The binder, a nanobody, covered a mostly helical face of a DUF3173 domain-containing protein from Lactobacillales, where hydrophobic side chains lay among polar ones and exposed backbone.

Target sequence: MLNHIILNRIVVCIFLWNTKGTDSMYKQIITKQDLMKLGYSDYQSKEIIRQSRIYMIELGNEFYDNRKITAIPLHAIEKVLGFEPQIQEAK

Starting nanobody: EVQLQASGGGLVQAGGSLRLSCAASGSIRGILYMAWYRQSPGKERELVAKSFGNAKSYADSVKGRFTISNDAAKNTVDLQMNSLKPEDTAVYYCNARVFDSDGDSRGVENVWGQGTQVTVSS

Predicted structure:
Amino acid sequence: MLNHIILNRIVVCIFLWNTKGTDSMYKQIITKQDLMKLGYSDYQSKEIIRQSRIYMIELGNEFYDNRKITAIPLHAIEKVLGFEPQIQEAK
Amino acid sequence: EVQLQASGGGLVQAGGSLRLSCAASGSIRGILYMAWYRQSPGKERELVAKSFGNAKSYADSVKGRFTISNDAAKNTVDLQMNSLKPEDTAVYYCNARVFDSDGDSRGVENVWGQGTQVTVSS
């Protein structure tokens, strides 16, 4: 009986996870705080963001030629890091 | 420029342990990650373990047996390999992704160390 209730809750959690979709579970816009949550220092996180803005400018996106822009598309972060960070959305 | 030197390989019996070490030297402004790869004859190079920020990632085949660790003071990354199996036999390569020396240019580069042979006999 207890196992039945626990199993039902586990199945519901797995189902909800899968139906929410993989795209909505991972952040597509990355900030300094997200990078620090991965364990990078404040300095390293700022530098990752700076390099990511340069990459976006090189692609022709002039919006990122602005030091006040600190939220960066995931694909630019991936280019700098060399791997895909999977950072879950906070609710 | 950054250079990587790997050491610690050798011959070991199945069930034994080895510790690989990789030291980074040169003008290091910051390390985005350090990793160990391996390559068996006739196979493609595969990721074994990666250390980035405070996080670590492992290939499924080595989880629970291998532990990656780093020493920021020495700019080293080690791979402790326990419960070794014959299928772990490979050339092991360390790899790092680093910021360039000044940050005025393209930003990042990947550096590879020399391979070190690990042979696990049954």

All structures and outcomes here were computed, with each design judged at its predicted interface, and none was measured. Numbering is sequential along each chain, without an antibody numbering scheme.

At the start, the binder's CDR1 lay across target Tyr40, Tyr43, Gln44 and Ile48, while CDR2 met Leu38, Gly39 and Phe83. CDR3 reached target Gln44 to Arg50 and the backbone of Lys79 to Leu81. Each design was compared with its parent, the best design up to then.

## Design 1

Tyr33→Val in CDR1 and Asp102→Ser in CDR3 came out ahead in the prediction. Tyrosine had rested on target Gly82 and Phe83, and the smaller valine kept only Phe83, so a compact hydrophobic group seemed sufficient. Position 102 made no lasting contact either way. Binder Arg29 settled against target Tyr43, while binder Gly103 lost its backbone hydrogen bond to Arg50. Neither edit could be credited alone, and both were carried forward.

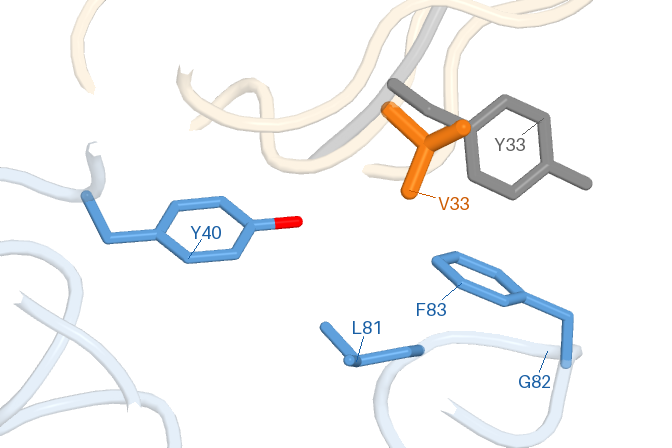
Tyr33→Val beside target Tyr40, Leu81, Gly82 and Phe83, with the old side chain gray, the new one orange and the target blue. Throughout, dashed lines are the polar contacts of just the one model drawn; the description keeps to bonds found in a majority of the models.

## Design 2

Lys50→Ser in CDR2 with Arg106→Lys in CDR3 was predicted to diminish binding. Serine still touched target Phe83, and position 106 lost only a glancing contact with Gln51. Lysine's long carbon chain may have covered the Phe83 ring better, although binder Val33 and Leu47 gained packing nearby. The parent stayed.

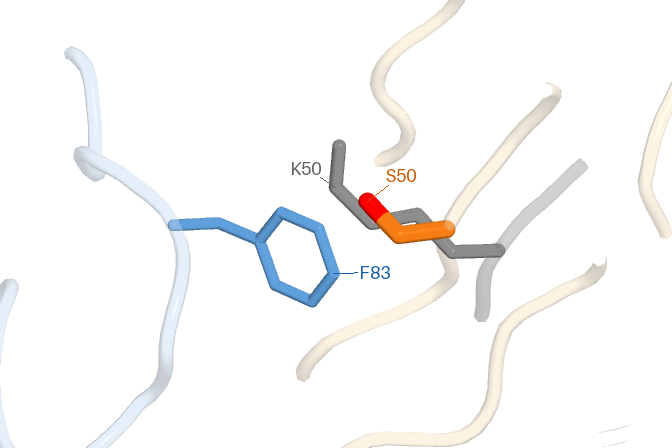
Lys50→Ser beside target Phe83.

## Design 3

Phe52→Tyr in CDR2 and Arg97→Gln in CDR3 fell far behind in the prediction, with no reliable placement on the target. Phe52 had lain against target Phe83. Arg97 had hydrogen-bonded to the backbone of target Lys79, Val80 and Leu81 and packed against Leu81 and Gly82. Arginine suits a cluster of backbone carbonyls, which the shorter, neutral glutamine probably could not span.

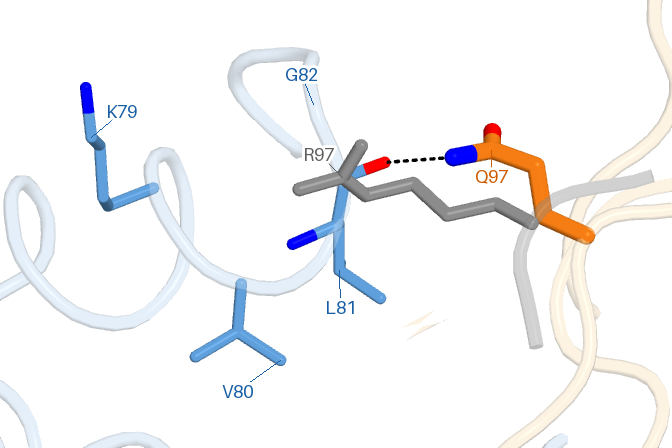
Arg97→Gln beside target Lys79, Val80, Leu81 and Gly82.

## Design 4

Gly53→Ser and Asn54→Gln, both in CDR2, were predicted to be very harmful, leaving the binding mode uncertain. Gly53 had skimmed target Leu38, Gly39 and Tyr40, while Asn54 had lain on Gly39 and shared a backbone hydrogen bond with Leu38. Extra atoms at either position could have disturbed this close approach.

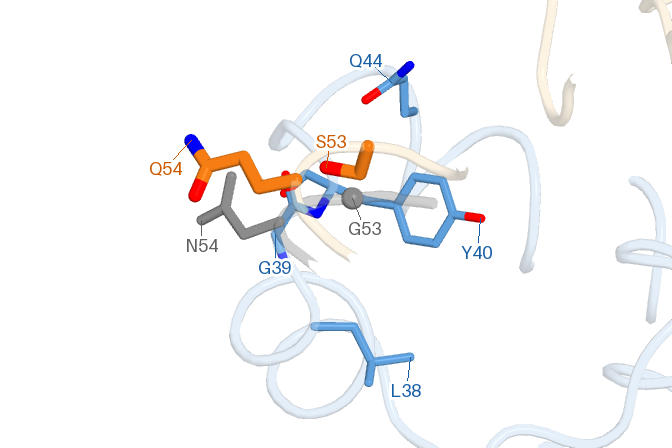
Gly53→Ser and Asn54→Gln near target Leu38, Gly39, Tyr40 and Gln44.

## Design 5

Gly53→Leu with Arg97→Asn was predicted to diminish binding sharply, and no dependable complex emerged. Leucine added bulk where glycine had just brushed target Leu38 to Tyr40. Asparagine was probably too short for the backbone bonds to target Lys79 through Leu81. Either edit might have been enough.

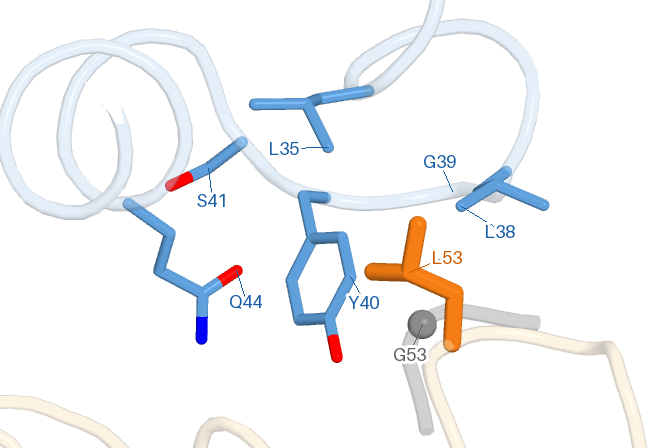
Gly53→Leu, laid onto the parent's pose, near target Leu35, Leu38, Gly39, Tyr40, Ser41 and Gln44.

## Design 6

Ile31→Leu in CDR1 and Phe52→Val in CDR2 came out behind in the prediction. Position 31 kept its backbone hydrogen bond to target Gln44, and valine still met Phe83. The contacts therefore explained little, though valine offers an aromatic neighbor less surface than phenylalanine does.

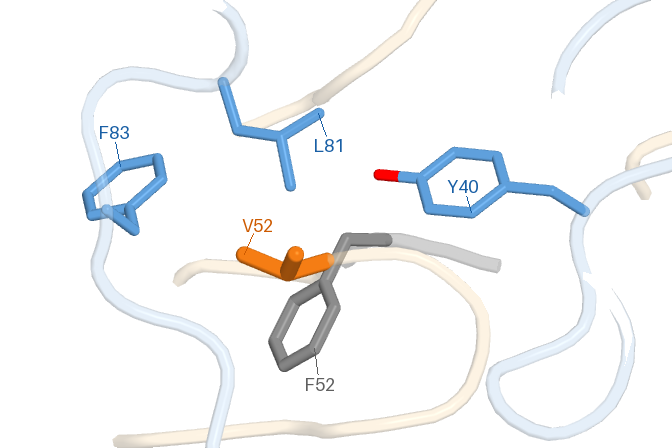
Phe52→Val near target Tyr40, Leu81 and Phe83.

## Design 7

With Phe99→Tyr and Arg106→Asn in CDR3, the design dropped far behind in the prediction and could not be placed with confidence. Phe99 had packed against target Glu47 and Gln51, and Arg106 had grazed Gln51. The added hydroxyl may have fitted poorly against the helix, or the loop may have needed arginine's length and charge.

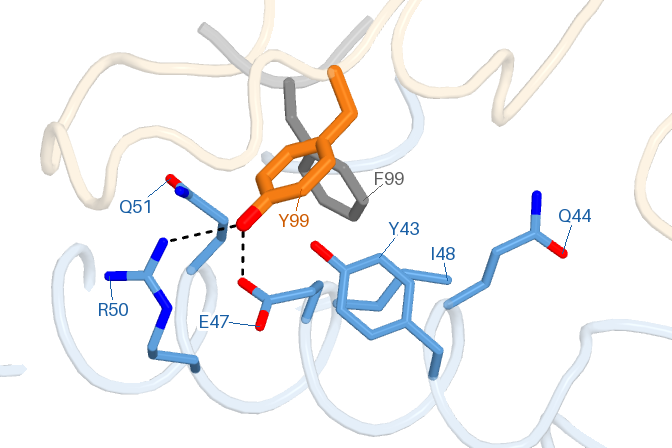
Phe99→Tyr near target Tyr43, Gln44, Glu47, Ile48, Arg50 and Gln51.

## Design 8

Leu32→Glu in CDR1 and Ser105→Arg in CDR3 were predicted to be strongly harmful, and the docking became unreliable. Leu32 had nestled against target Ile48 and Leu81, with its backbone bonded to Tyr40, whereas Ser105 had only skirted Ile54. Burying a carboxylate among hydrophobic side chains is costly, which made glutamate the likelier cause.

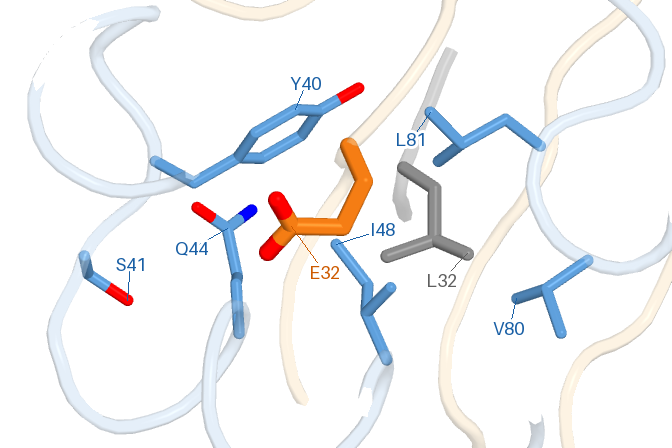
Leu32→Glu, laid onto the parent's pose, near target Tyr40, Ser41, Gln44, Ile48, Val80 and Leu81.

## Design 9

Ile31→Ser in CDR1 with Gly107→Ser in CDR3 was predicted to be harmful. The backbone bond from position 31 to target Gln44 survived, but that from position 107 to Gln51 faded to a light touch, and binder Arg29 left Tyr43. Glycine may have allowed a backbone shape that serine disfavored.

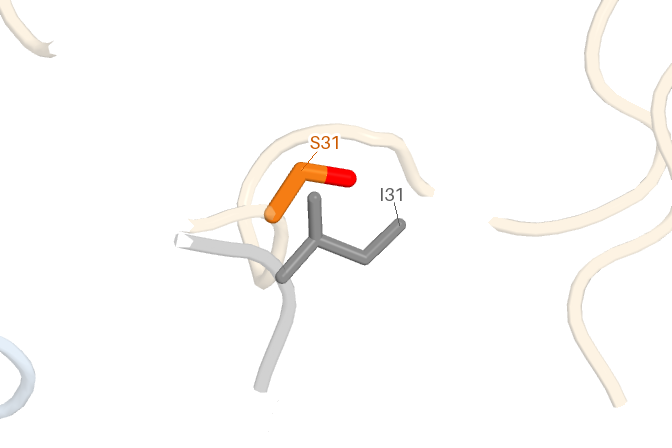
Ile31→Ser, with no target residue close enough to be drawn.

## Design 10

Gly30→Ser in CDR1 and Ala55→Arg in CDR2 were predicted to boost binding greatly. Alanine had hardly reached target Leu38, whereas arginine packed against it, plausibly through its long carbon chain. Position 30 had no lasting contact before or after, though serine might have steadied the loop. The pair, never tested apart, passed into the new parent.

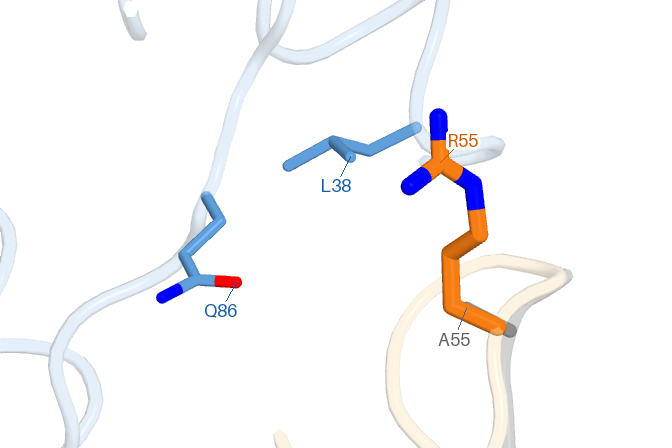
Ala55→Arg near target Leu38 and Gln86.

## Design 11

Leu32→Trp in CDR1 and Val108→Leu in CDR3 came out behind in the prediction. Tryptophan kept leucine's contacts and added target Glu47, Gln51 and Val80, while position 108 kept Val80 but lost Gln51. Binder Ser30 gained a hydrogen bond to Gln44, but binder Arg97 lost its bond to Leu81 and its packing on Gly82. The large ring may have gained its contacts by displacing its neighbors.

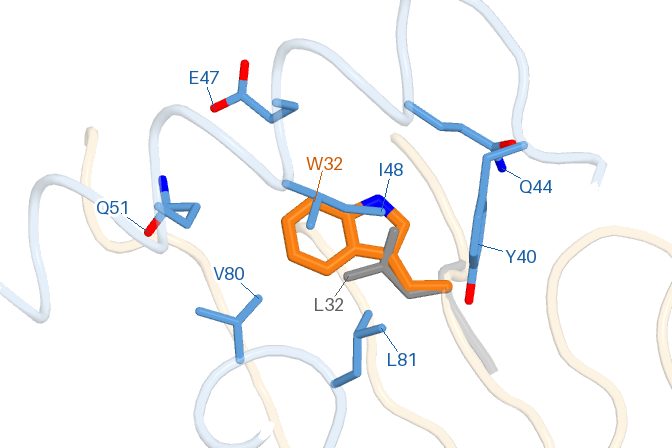
Leu32→Trp among target Tyr40, Gln44, Glu47, Ile48, Gln51, Val80 and Leu81.

## Design 12

Lys56→Arg in CDR2 and Phe99→Leu in CDR3 were predicted to be harmless, leaving the result about level. Position 56 stayed clear of the target. Leucine held target Glu47 but gave up Tyr43, suggesting that an aromatic ring was dispensable here. The parent was retained.

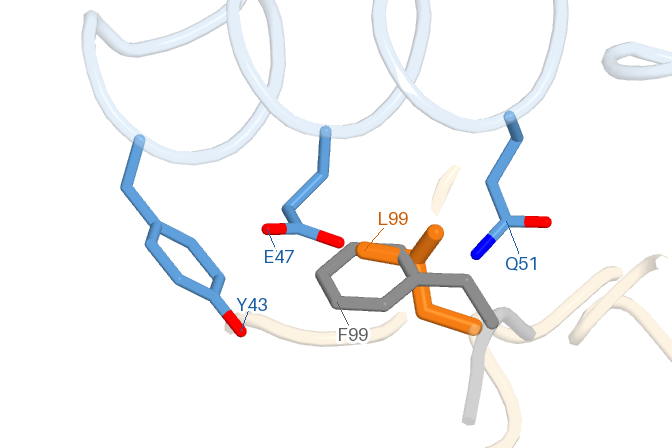
Phe99→Leu near target Tyr43, Glu47 and Gln51.

## Design 13

Lys50→Tyr and Gly53→Ala in CDR2 were predicted to diminish binding severely. Tyrosine still met target Phe83, and alanine pressed on Leu38, Gly39 and Tyr40, which glycine had only skimmed. Binder Phe52 and Asn54 gained contacts with this stretch, but Asn54 came off Gly39 and binder Val108 off Val80. The extra packing may have reflected crowding.

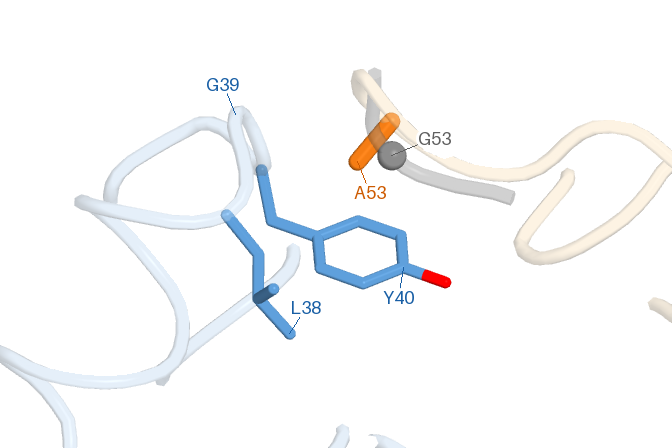
Gly53→Ala beside target Leu38, Gly39 and Tyr40, with the parent laid onto the new pose.

## Design 14

Asp100→Glu and Asp104→Asn in CDR3 made little difference in the prediction and were not kept. Both positions lost faint contacts around target Arg50. Binder Arg29 exchanged packing on Tyr43 for a hydrogen bond and formed a salt bridge with Glu47, but approached the like-charged Arg50. Binder Arg106 lost a salt bridge to Glu58, so gains and losses may have cancelled.

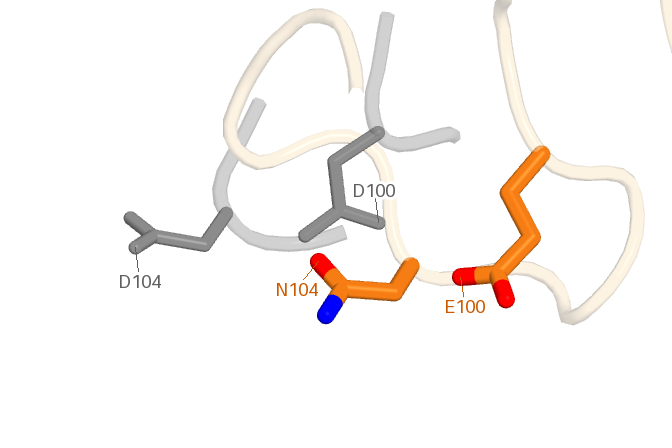
Asp104→Asn and Asp100→Glu, with the parent laid onto the new pose and no target residue near enough to draw.

## Design 15

Met34→Thr in CDR1 with Phe99→Leu in CDR3 was predicted to be helpful, and both edits were carried forward. Position 34 had no lasting target contact, and leucine again kept Glu47 while losing Tyr43. Binder Arg29 rearranged as in design 14, and binder Arg97 lost its bond to Leu81. These contacts did not explain the gain. Since Phe99→Leu had appeared in a level design, threonine may have contributed indirectly by shaping CDR1.

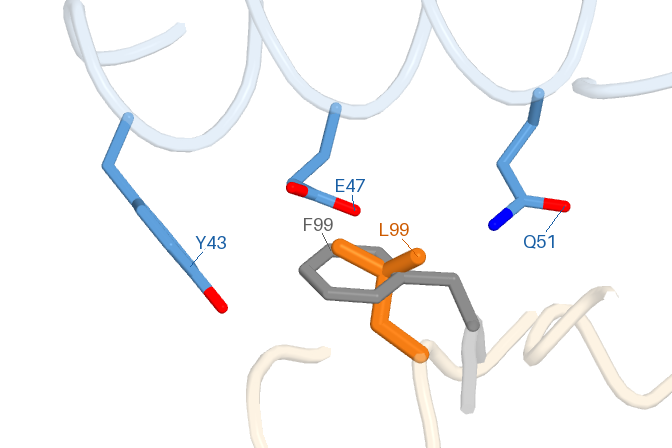
Phe99→Leu beside target Tyr43, Glu47 and Gln51.

## Design 16

Lys56→Arg in CDR2 and Asp104→Tyr in CDR3 were predicted to be harmless but brought no gain, so the parent stood. Neither position engaged the target before or after, which probably explained the tolerance.

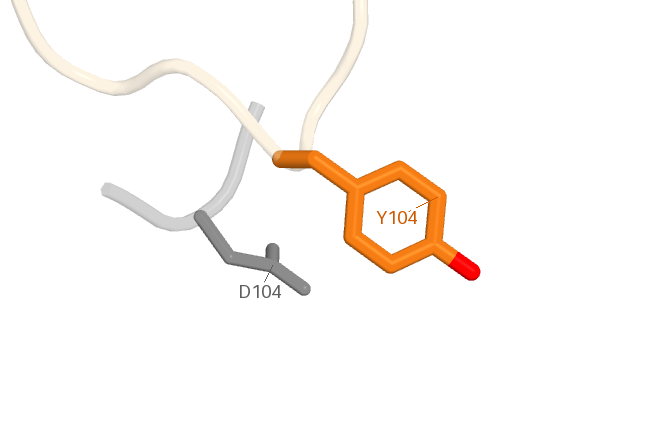
Asp104→Tyr, with the parent laid onto the new pose and no target residue within drawing range.

## Design 17

Val33→Ile in CDR1 and Gly53→Asp in CDR2 came out far behind in the prediction, without a trustworthy binding mode. Valine had fitted against target Leu81 and Phe83, where isoleucine added modest bulk. Aspartate put both bulk and charge beside target Leu38 to Tyr40. Every design that replaced Gly53 fared far worse, suggesting a lack of room, although each carried another edit.

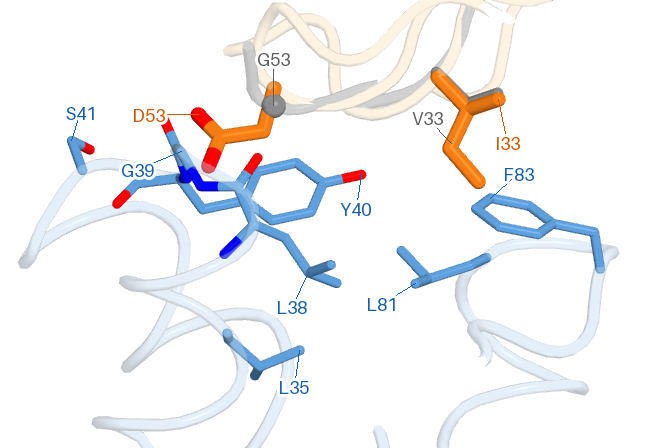
Gly53→Asp and Val33→Ile, laid onto the parent's pose, near target Leu35, Leu38, Gly39, Tyr40, Ser41, Leu81 and Phe83.

## What the target favors

Design 15 was the best overall, far ahead of the start in the prediction and with a confidently modelled interface. It carried Gly30→Ser, Tyr33→Val, Met34→Thr, Ala55→Arg, Phe99→Leu and Asp102→Ser.

Final nanobody: EVQLQASGGGLVQAGGSLRLSCAASGSIRSILVTAWYRQSPGKERELVAKSFGNRKSYADSVKGRFTISNDAAKNTVDLQMNSLKPEDTAVYYCNARVLDSSGDSRGVENVWGQGTQVTVSS

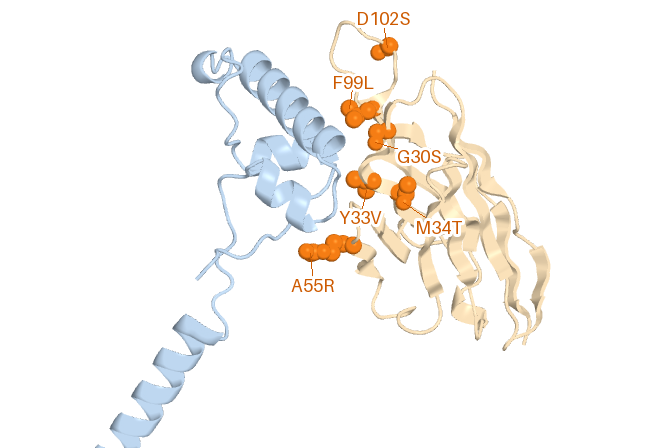
The final complex, with the target pale blue, the binder pale orange and the side chains that differ from the start as orange spheres.

Although edits always came in pairs, the predictions favored moderately sized hydrophobic groups at the center: binder Leu32 against target Ile48 and Leu81, and Val33 against Leu81 and Phe83. Binder Phe52 and the chain of Lys50 also covered Phe83, and either leucine or phenylalanine served at binder position 99 beside Glu47.

Around this center, they favored long, positive side chains. Binder Arg97 bonded to the backbone of target Lys79 and Val80, and Arg55 lay on Leu38 and bonded to the backbone of Lys37. Binder Arg29 and Arg106 paired with target Glu47 and Glu58. Binder Ser30, Ile31, Asn54 and Gly107 supplied hydrogen bonds to target Gln44, Leu38 and Gln51, mostly through backbone.

The predictions argued against any side chain at binder position 53, charge or great bulk at 32, and shorter, neutral replacements for Arg97. Edits at 56, 100 and 104, which had little or no target contact, offered no predicted gain.